Fitting a nanobody to a DUF1059 domain-containing protein

The site on this target, a DUF1059 domain-containing protein from a Deltaproteobacteria bacterium, mixes greasy side chains with charged ones and exposed loop backbone. A binder has to shield the hydrophobic surface from water without stranding polar groups. All structures and binding effects described here are computed, not measured.

Target sequence: MMVKFLVSCRACQRPVMLTARISDPELAELREHLRTAHPAMRLPPSPGVEETLQYFRVEPESGLHEAA

Starting nanobody: QVQLQQSGGGLVQAGGSLRLSCAASGRTFRTLLTGWFRQAPGKEREFVGGIIFIFDRTTYADSVRGRFTISRDDAKATVYLQMNSLKPEDTAVYYCATATGSILSLDLSDMDIWGQGTQVTVSS

A model of the two together, with the target as the first chain:
């Protein structure tokens, strides 16, 4: 079983990704969402993991798991 | 370097309860989560449940949902697995694990740091 996370933006409420893993590529996509959809936010050039994730809701999706 | 020290476990009759502990120690390194896994004899290691610290969220495998609960004590840098209504099929070595770096995943293959394992035996 693979645990997946639904990641939604707290500012606009849109789902951004459904993923089993948040690492550098996923963080880059989340930061890009903030910069393009919410330019009034002043993100530092290299925000940390928690600094990035505070703007998102991350929920394990119990019914959406990897099908074989 | 983070080390995970497990404690708890042992032998218990079906229907009983146990609480496992997973204490982090070593050089300070902020981890994002703790996963619990188990491995029964002759079987592959499987996910049991996990806690995501930044979101204070827990999730569980279907086989343990409603019977197992994960909690934490930040002052002790310790995560707990409370196991209730234990069944013989819960017999396994239980492991806590986490990943180093900036990875948020509860997948077994992403775990870098493992506890030493704790035997849980549930008798009929």
């Amino acid at each position: 079983m693979m645990v997946k996370f639904l990641v939604s933006c707290r500012a606009c409420q849109r789902p951004v990704m459904l993923t089993a893993r948040i690492s550098d590529p996923e963080l880059a996509e989340l930061r890009e969402h903030l910069r393009t959809a919410h330019p009034a936010m002043r993100l530092p050039p290299s925000p940390g993991v928690e600094e990035t994730l505070q703007y998102f809701r991350v929920e394990p999706e119990s019914g959406l798991h990897e099908a074989a | 370097q983070v080390q995970l020290q497990q404690s708890g476990g042992g032998l218990v009759q079906a229907g009983g309860s146990l609480r496992l502990s997973c204490a982090a120690s070593g050089r300070t390194f902020r981890t994002l989560l703790t996963g619990w896994f188990r491995q029964a004899p002759g079987k592959e290691r499987e996910f049991v449940g996990g806690i995501i610290f930044i979101f204070d969220r827990t999730t569980y495998a279907d086989s343990v949902r409603g019977r197992f609960t994960i909690s934490r004590d930040d002052a002790k840098a310790t995560v707990y697995l409370q196991m209730n209504s234990l069944k013989p099929e819960d017999t396994a070595v239980y492991y806590c694990a986490t990943a180093t770096g900036s990875i948020l995943s509860l997948d077994l293959s992403d775990m870098d740091i493992w506890g030493q394992g704790t035997q849980v035996t549930v008798s009929s």

Residues are numbered sequentially along each chain, not by an antibody scheme. Every replacement is in the nanobody, and each candidate is built from and compared with the reference, the best design so far.

Candidate 1. R30P changes a CDR1 residue with no stable target contact, and S105F changes a CDR3 serine that rests against target R21. This variant is predicted to bind far less tightly than the reference. No reliable pose emerges. Proline could distort CDR1, or phenylalanine could crowd the target arginine. Both are discarded.

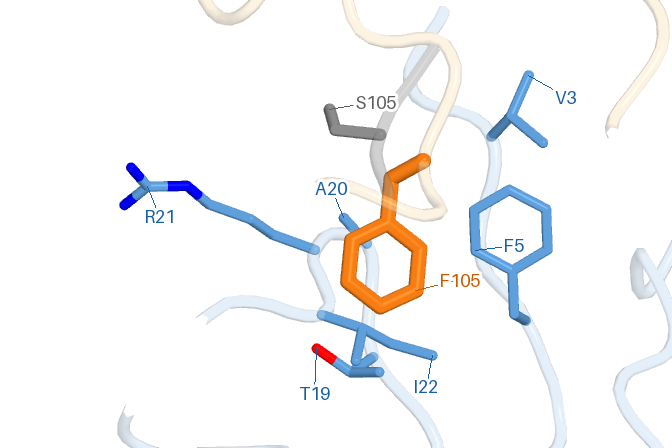
S105F, overlaid on the reference pose near target R21 and I22, with the old side chain gray, the new one orange and target residues blue. Here and below, any dashes link polar atoms that lie close in one sampled model; the text follows the consensus of the predictions, so the two can differ.

Candidate 2. I54L, F55G and T58S all fall in CDR2. I54 contacts target E50 and L53, F55 contacts target V58, and T58 has no regular partner. Following these replacements, the nanobody is predicted to bind more strongly. L54 retains target L53, G55 makes no lasting contact, and S58 grazes target P60. Binder R65 also gains a salt bridge with target E66. Glycine may let the loop settle differently, though no single replacement can be credited. This becomes the reference.

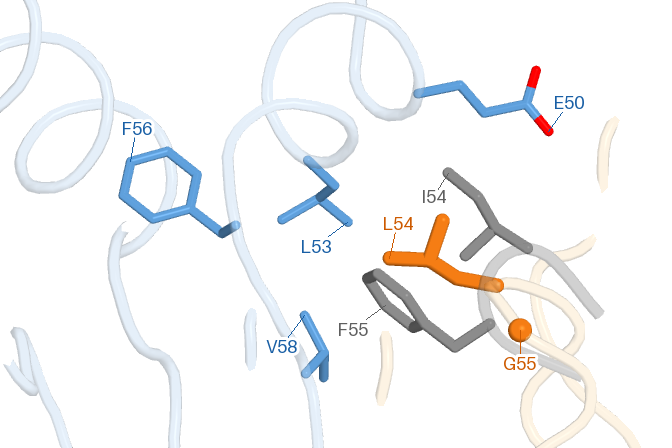
I54L and F55G beside target E50, L53 and V58.

Candidate 3. I52Y alters CDR2 where it lies on target F5 and P60. In CDR3, I103D alters a contact with target R21, and L106Y one with target V3 and F5. Computationally, this candidate binds very unfavorably compared with the reference. Its placement is uncertain. The tyrosines may be too bulky and polar for the patch around target F5, and a possible charge pair with target R21 does not rescue the combination.

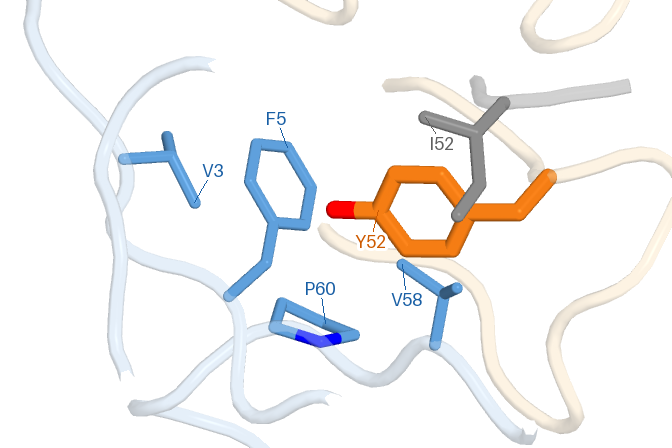
I52Y among target V3, F5, V58 and P60.

Candidate 4. L33S changes a CDR1 residue with no steady partner, L54I restores the original isoleucine against target L53, and I103H changes the CDR3 residue on target R21. For this set, the model expects binding to rise. H103 pairs backbone to backbone with target I22, hydrogen-bonds to D24, and nestles against I22, S23, L27 and V49. I54 adds target V58, while S33 stays uninvolved. Binder D107 gains a salt bridge to target R21, although binder R57 loses its bridge to target E59. Histidine, able both to pack and to hydrogen-bond, is a plausible but unisolated cause. All three replacements enter the reference.

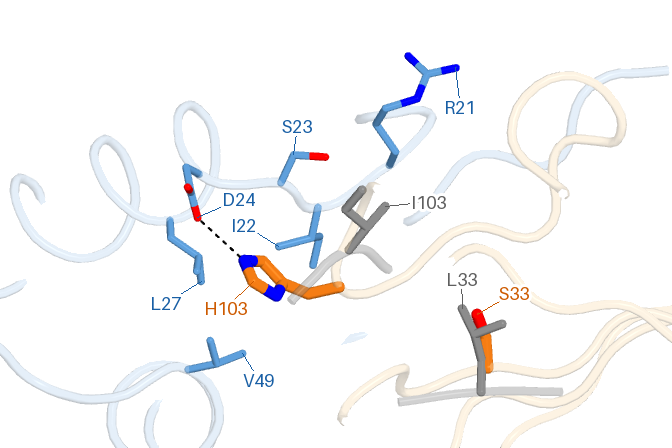
I103H and L33S, with target I22, S23, D24, L27 and V49.

Candidate 5. T59K lengthens a CDR2 residue lying on target V3 and P60, and S102R enlarges a CDR3 residue that skims target I22 and S23. Predicted binding is severely impaired. K59 keeps the same neighbors, R102 only brushes target I22, and binder R57 lets go of target E59. Neither new charge finds a salt bridge, so each may be costly to draw out of water.

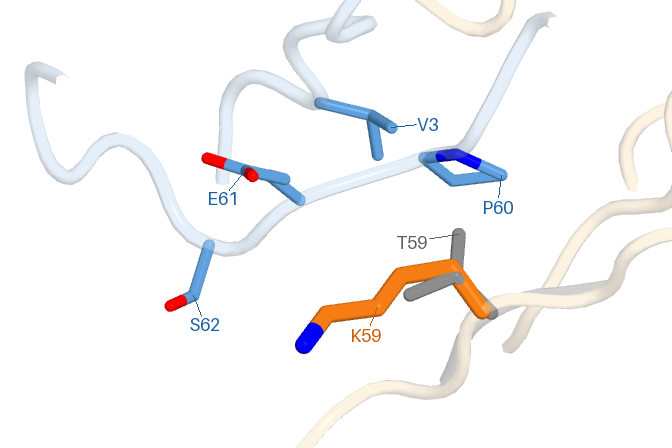
T59K near target V3, P60 and S62.

Candidate 6. T59N revisits the threonine on target V3 and P60. L104W enlarges a CDR3 leucine that contacts target F5 and I22 and hydrogen-bonds to I22 through the backbone. The variant is predicted to bind less tightly than the reference. N59 adds hydrogen bonds to target S62 and the K4 backbone, and W104 spreads onto target A20 and R21. However, binder I54 leaves target L53, and binder R57 leaves target E59 and P60. The new contacts seem to come at the expense of the existing CDR2 fit.

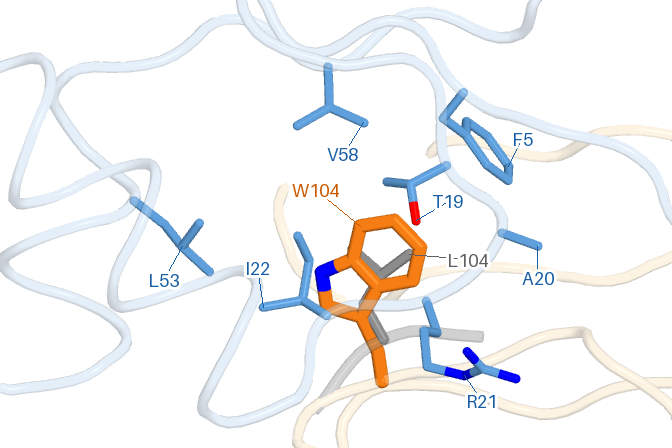
L104W beside target F5, A20, R21 and I22.

Candidate 7. H103M and L104E change the adjacent CDR3 residues that pair with the target I22 backbone, the first also bonding to target D24 and the second lying on F5. Following these replacements, modelled binding is much weaker. The complex has no dependable arrangement. Methionine cannot reproduce histidine's side-chain hydrogen bonding, and glutamate would bring charge onto a hydrophobic surface, so either could contribute.

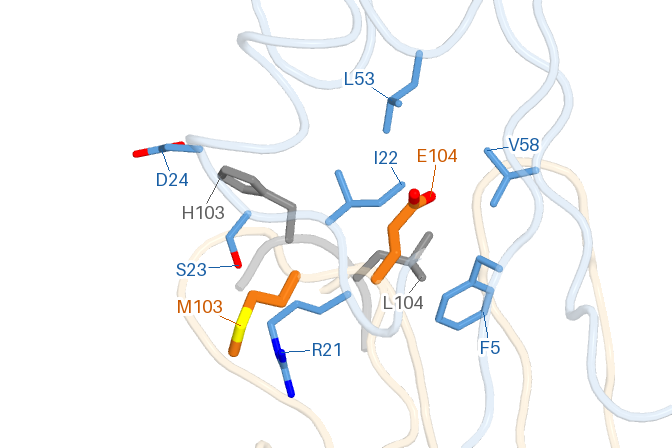
H103M and L104E, overlaid on the reference pose near target F5, I22 and D24.

Candidate 8. In CDR2, I52D changes a contact with target F5, V58 and P60, and R57K one with target E59 and P60. S102N changes the serine at the edge of target I22 and S23. Computationally, this binder compares very poorly with the reference. No convincing pose is found. Burying aspartate among nonpolar residues is the likeliest problem, though the other replacements may share the blame.

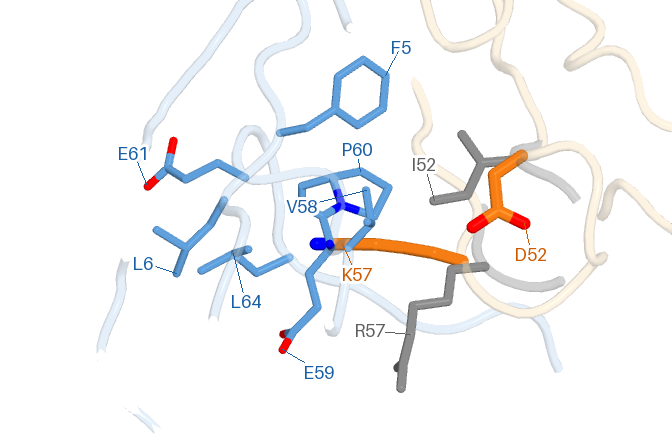
R57K and I52D, overlaid on the reference pose near target F5, V58, E59 and P60.

Candidate 9. L32I changes a CDR1 residue in faint contact with target V49, E50 and L53. S102N again changes the serine near target I22 and S23, and L104V shortens the leucine on target F5 and I22. Here the model expects binding to fall sharply. I32 and N102 contact target V49, N102 bonds to target D24, and V104 keeps the leucine's partners. But binder H103 loses its packing and backbone bond with target I22, and binder I52 loses target V58. Even modest changes flanking H103 appear able to unseat it.

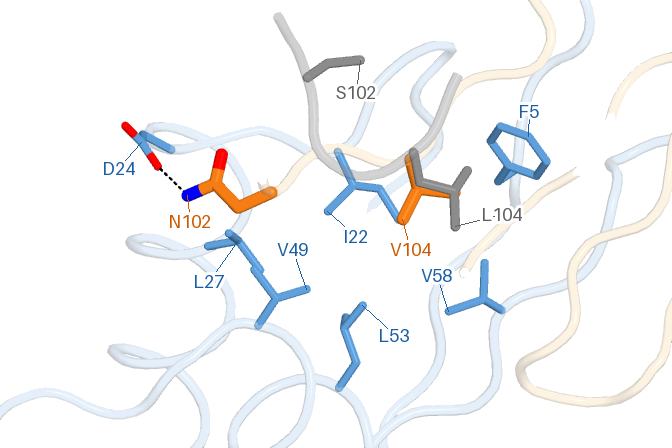
L104V and S102N, with target F5, I22, D24 and V49.

Candidate 10. H103W enlarges the histidine that meets target I22, S23, D24, L27 and V49, while L106I reshapes the leucine on target V3 and F5. The computed interaction is badly impaired. The nanobody cannot be placed with confidence. Tryptophan may overfill the histidine's niche, or isoleucine's branch near the backbone may spoil the loop's fit.

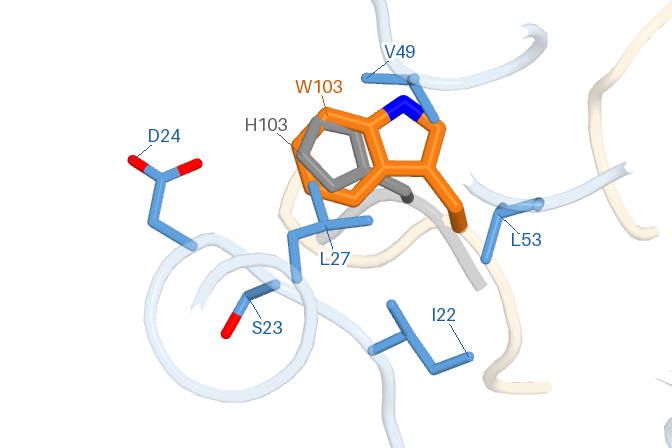
H103W among target I22, D24, L27 and V49.

Candidate 11. L104S shrinks the leucine on target F5 and I22, and D110G removes a CDR3 aspartate that forms a salt bridge with target R21. This variant is expected to bind much less tightly than the reference. It yields no trustworthy pose, plausibly because it gives up hydrophobic cover and charge pairing together.

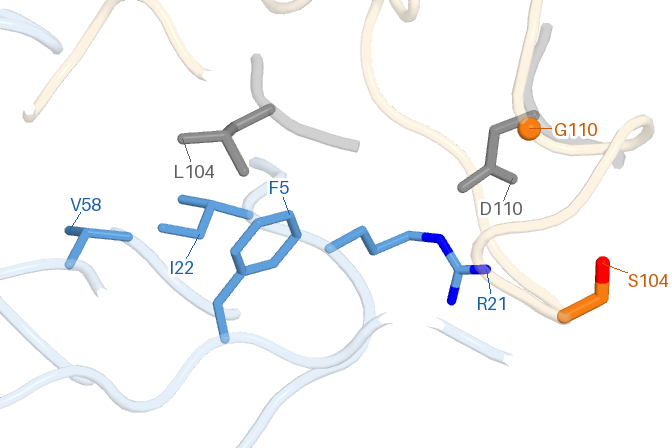
L104S and D110G, overlaid on the reference pose near target F5, R21 and I22.

Candidate 12. I52M changes the isoleucine on target F5, V58 and P60, and T59I changes the threonine on target V3 and P60. Following these replacements, binding is predicted to be far weaker. M52 retains only target F5, I59 trades target V3 for F5 and E66, and binder R57 loses target E59 and P60. A new hydrogen bond from binder D62 to target H65 does not compensate. Hydrophobicity alone seems insufficient here without the matching shape.

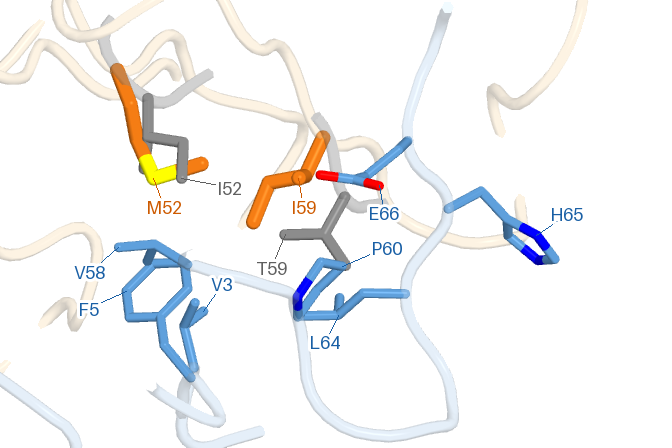
T59I and I52M, with target V3, F5, V58 and P60.

Candidate 13. S58Q extends a CDR2 serine that lightly meets target P60, E66 and A67. L104R changes the leucine on target F5 and I22. In the computation, this candidate binds much less favorably than the reference. Its pose is unresolved. Arginine would put positive charge on a greasy patch close to target R21, which makes it the stronger suspect.

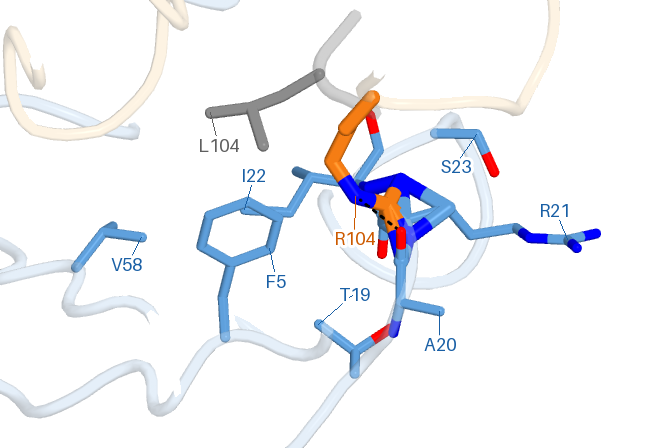
L104R near target F5, R21 and I22.

Candidate 14. T31I changes a CDR1 residue without a steady contact, S58T changes the serine near target P60, E66 and A67, and D110A removes a charged partner of target R21. For this combination, the model expects a steep fall in binding. I31 remains uninvolved and T58 peripheral. A110 no longer holds target R21, and binder D107 loses its salt bridge to it too. Leaving that arginine unpaired probably accounts for much of the drop.

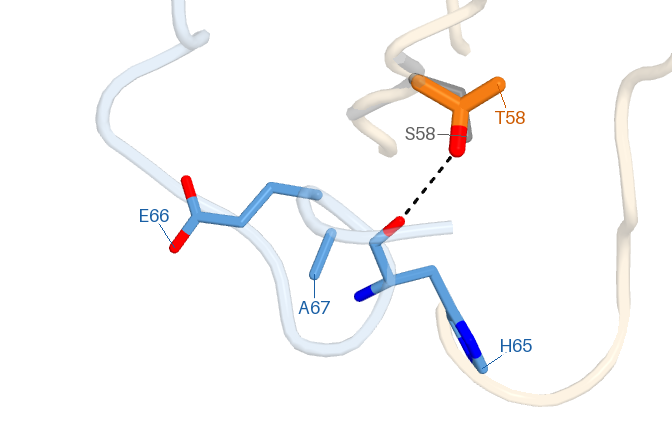
S58T near target H65, E66 and A67.

Candidate 15. T59Y puts a ring in place of the threonine on target V3 and P60, and D107F does so for a CDR3 aspartate paired with target R21. Expected binding is greatly impaired. No clear docking arrangement results. Tyrosine may not fit the threonine's space, and phenylalanine cannot form a salt bridge.

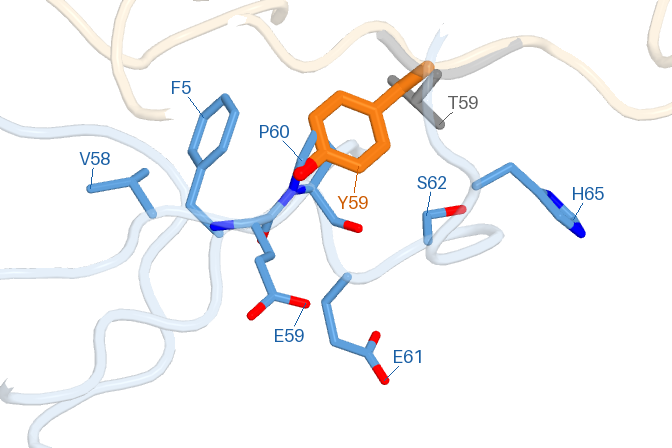
T59Y, overlaid on the reference pose near target F5, P60 and S62.

Candidate 16. S58T again changes the serine bordering target P60, E66 and A67, now with T100S at a CDR3 position lacking steady contacts. The variant is predicted to bind about as tightly as the reference. T58 brushes target P60 and H65, S100 stays uninvolved, and binder R57 loses target E59. This tolerance suggests that S58T is not the main problem in candidate 14. The reference stays as it is.

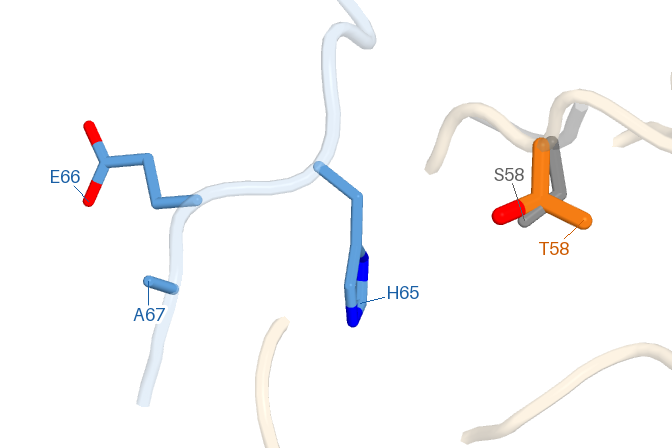
S58T beside target H65, E66 and A67.

Candidate 17. A99P and G101R lie early in CDR3, where A99 has no stable target contact and G101 just reaches target S23. Following these replacements, the nanobody is predicted to bind more strongly. P99 still has no partner and R101 only grazes target S23, while binder S105 regains contact with target R21. The contacts explain little of the gain. Adding proline and removing glycine may stiffen the loop in a useful shape. Both are kept.

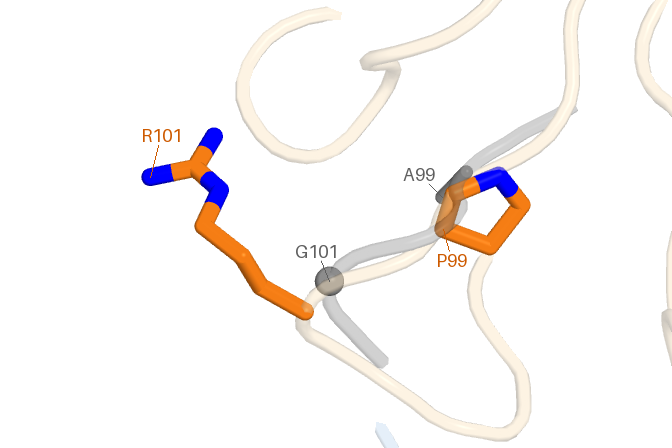
G101R and A99P, with no target residue close enough to be drawn.

Candidate 17 is the best design overall, with a confidently modelled interface and predicted binding far better than the start. It carries L33S, F55G, T58S, A99P, G101R and I103H.

Final nanobody: QVQLQQSGGGLVQAGGSLRLSCAASGRTFRTLSTGWFRQAPGKEREFVGGIIFIGDRSTYADSVRGRFTISRDDAKATVYLQMNSLKPEDTAVYYCATPTRSHLSLDLSDMDIWGQGTQVTVSS

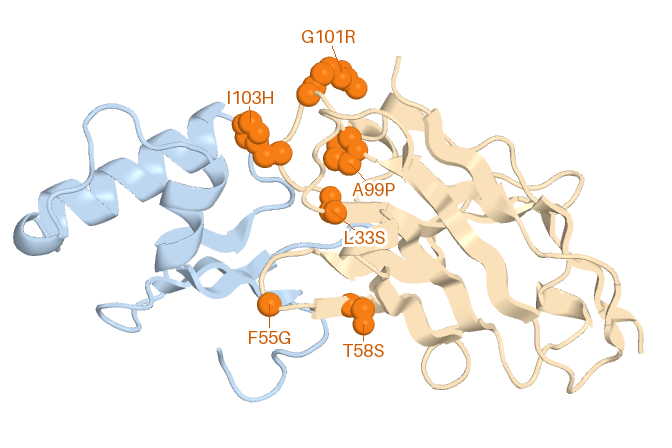
The final complex, with the target pale blue, the binder pale orange and side chains that differ from the start as orange spheres.

The predictions favor a binder that covers target V3, F5, I22 and V58 with closely fitted aliphatic side chains: isoleucine at 52 and leucine at 104 and 106. Binder I54 extends this cover to target L53, and framework F47 lies on target M1 and V3. Binder residues 103 and 104 pair with the target I22 backbone, and histidine at 103 suits the mixed niche of target D24, L27 and V49. Aspartates at 107 and 110 balance target R21, while compact T59 fits against target V3 and P60 and bonds to S62. At the rim, binder R57 rests on target E59 and P60, and binder R30 pairs with target E50.

Since replacements come in groups, these preferences are inferences. The predictions argue against charge, added bulk or shortened side chains over target F5, against enlarging binder T59 or S102, and against leaving target R21 without acidic partners. They leave more room at peripheral binder positions such as 55, 58, 99 and 101, where changes may help by shaping the loops.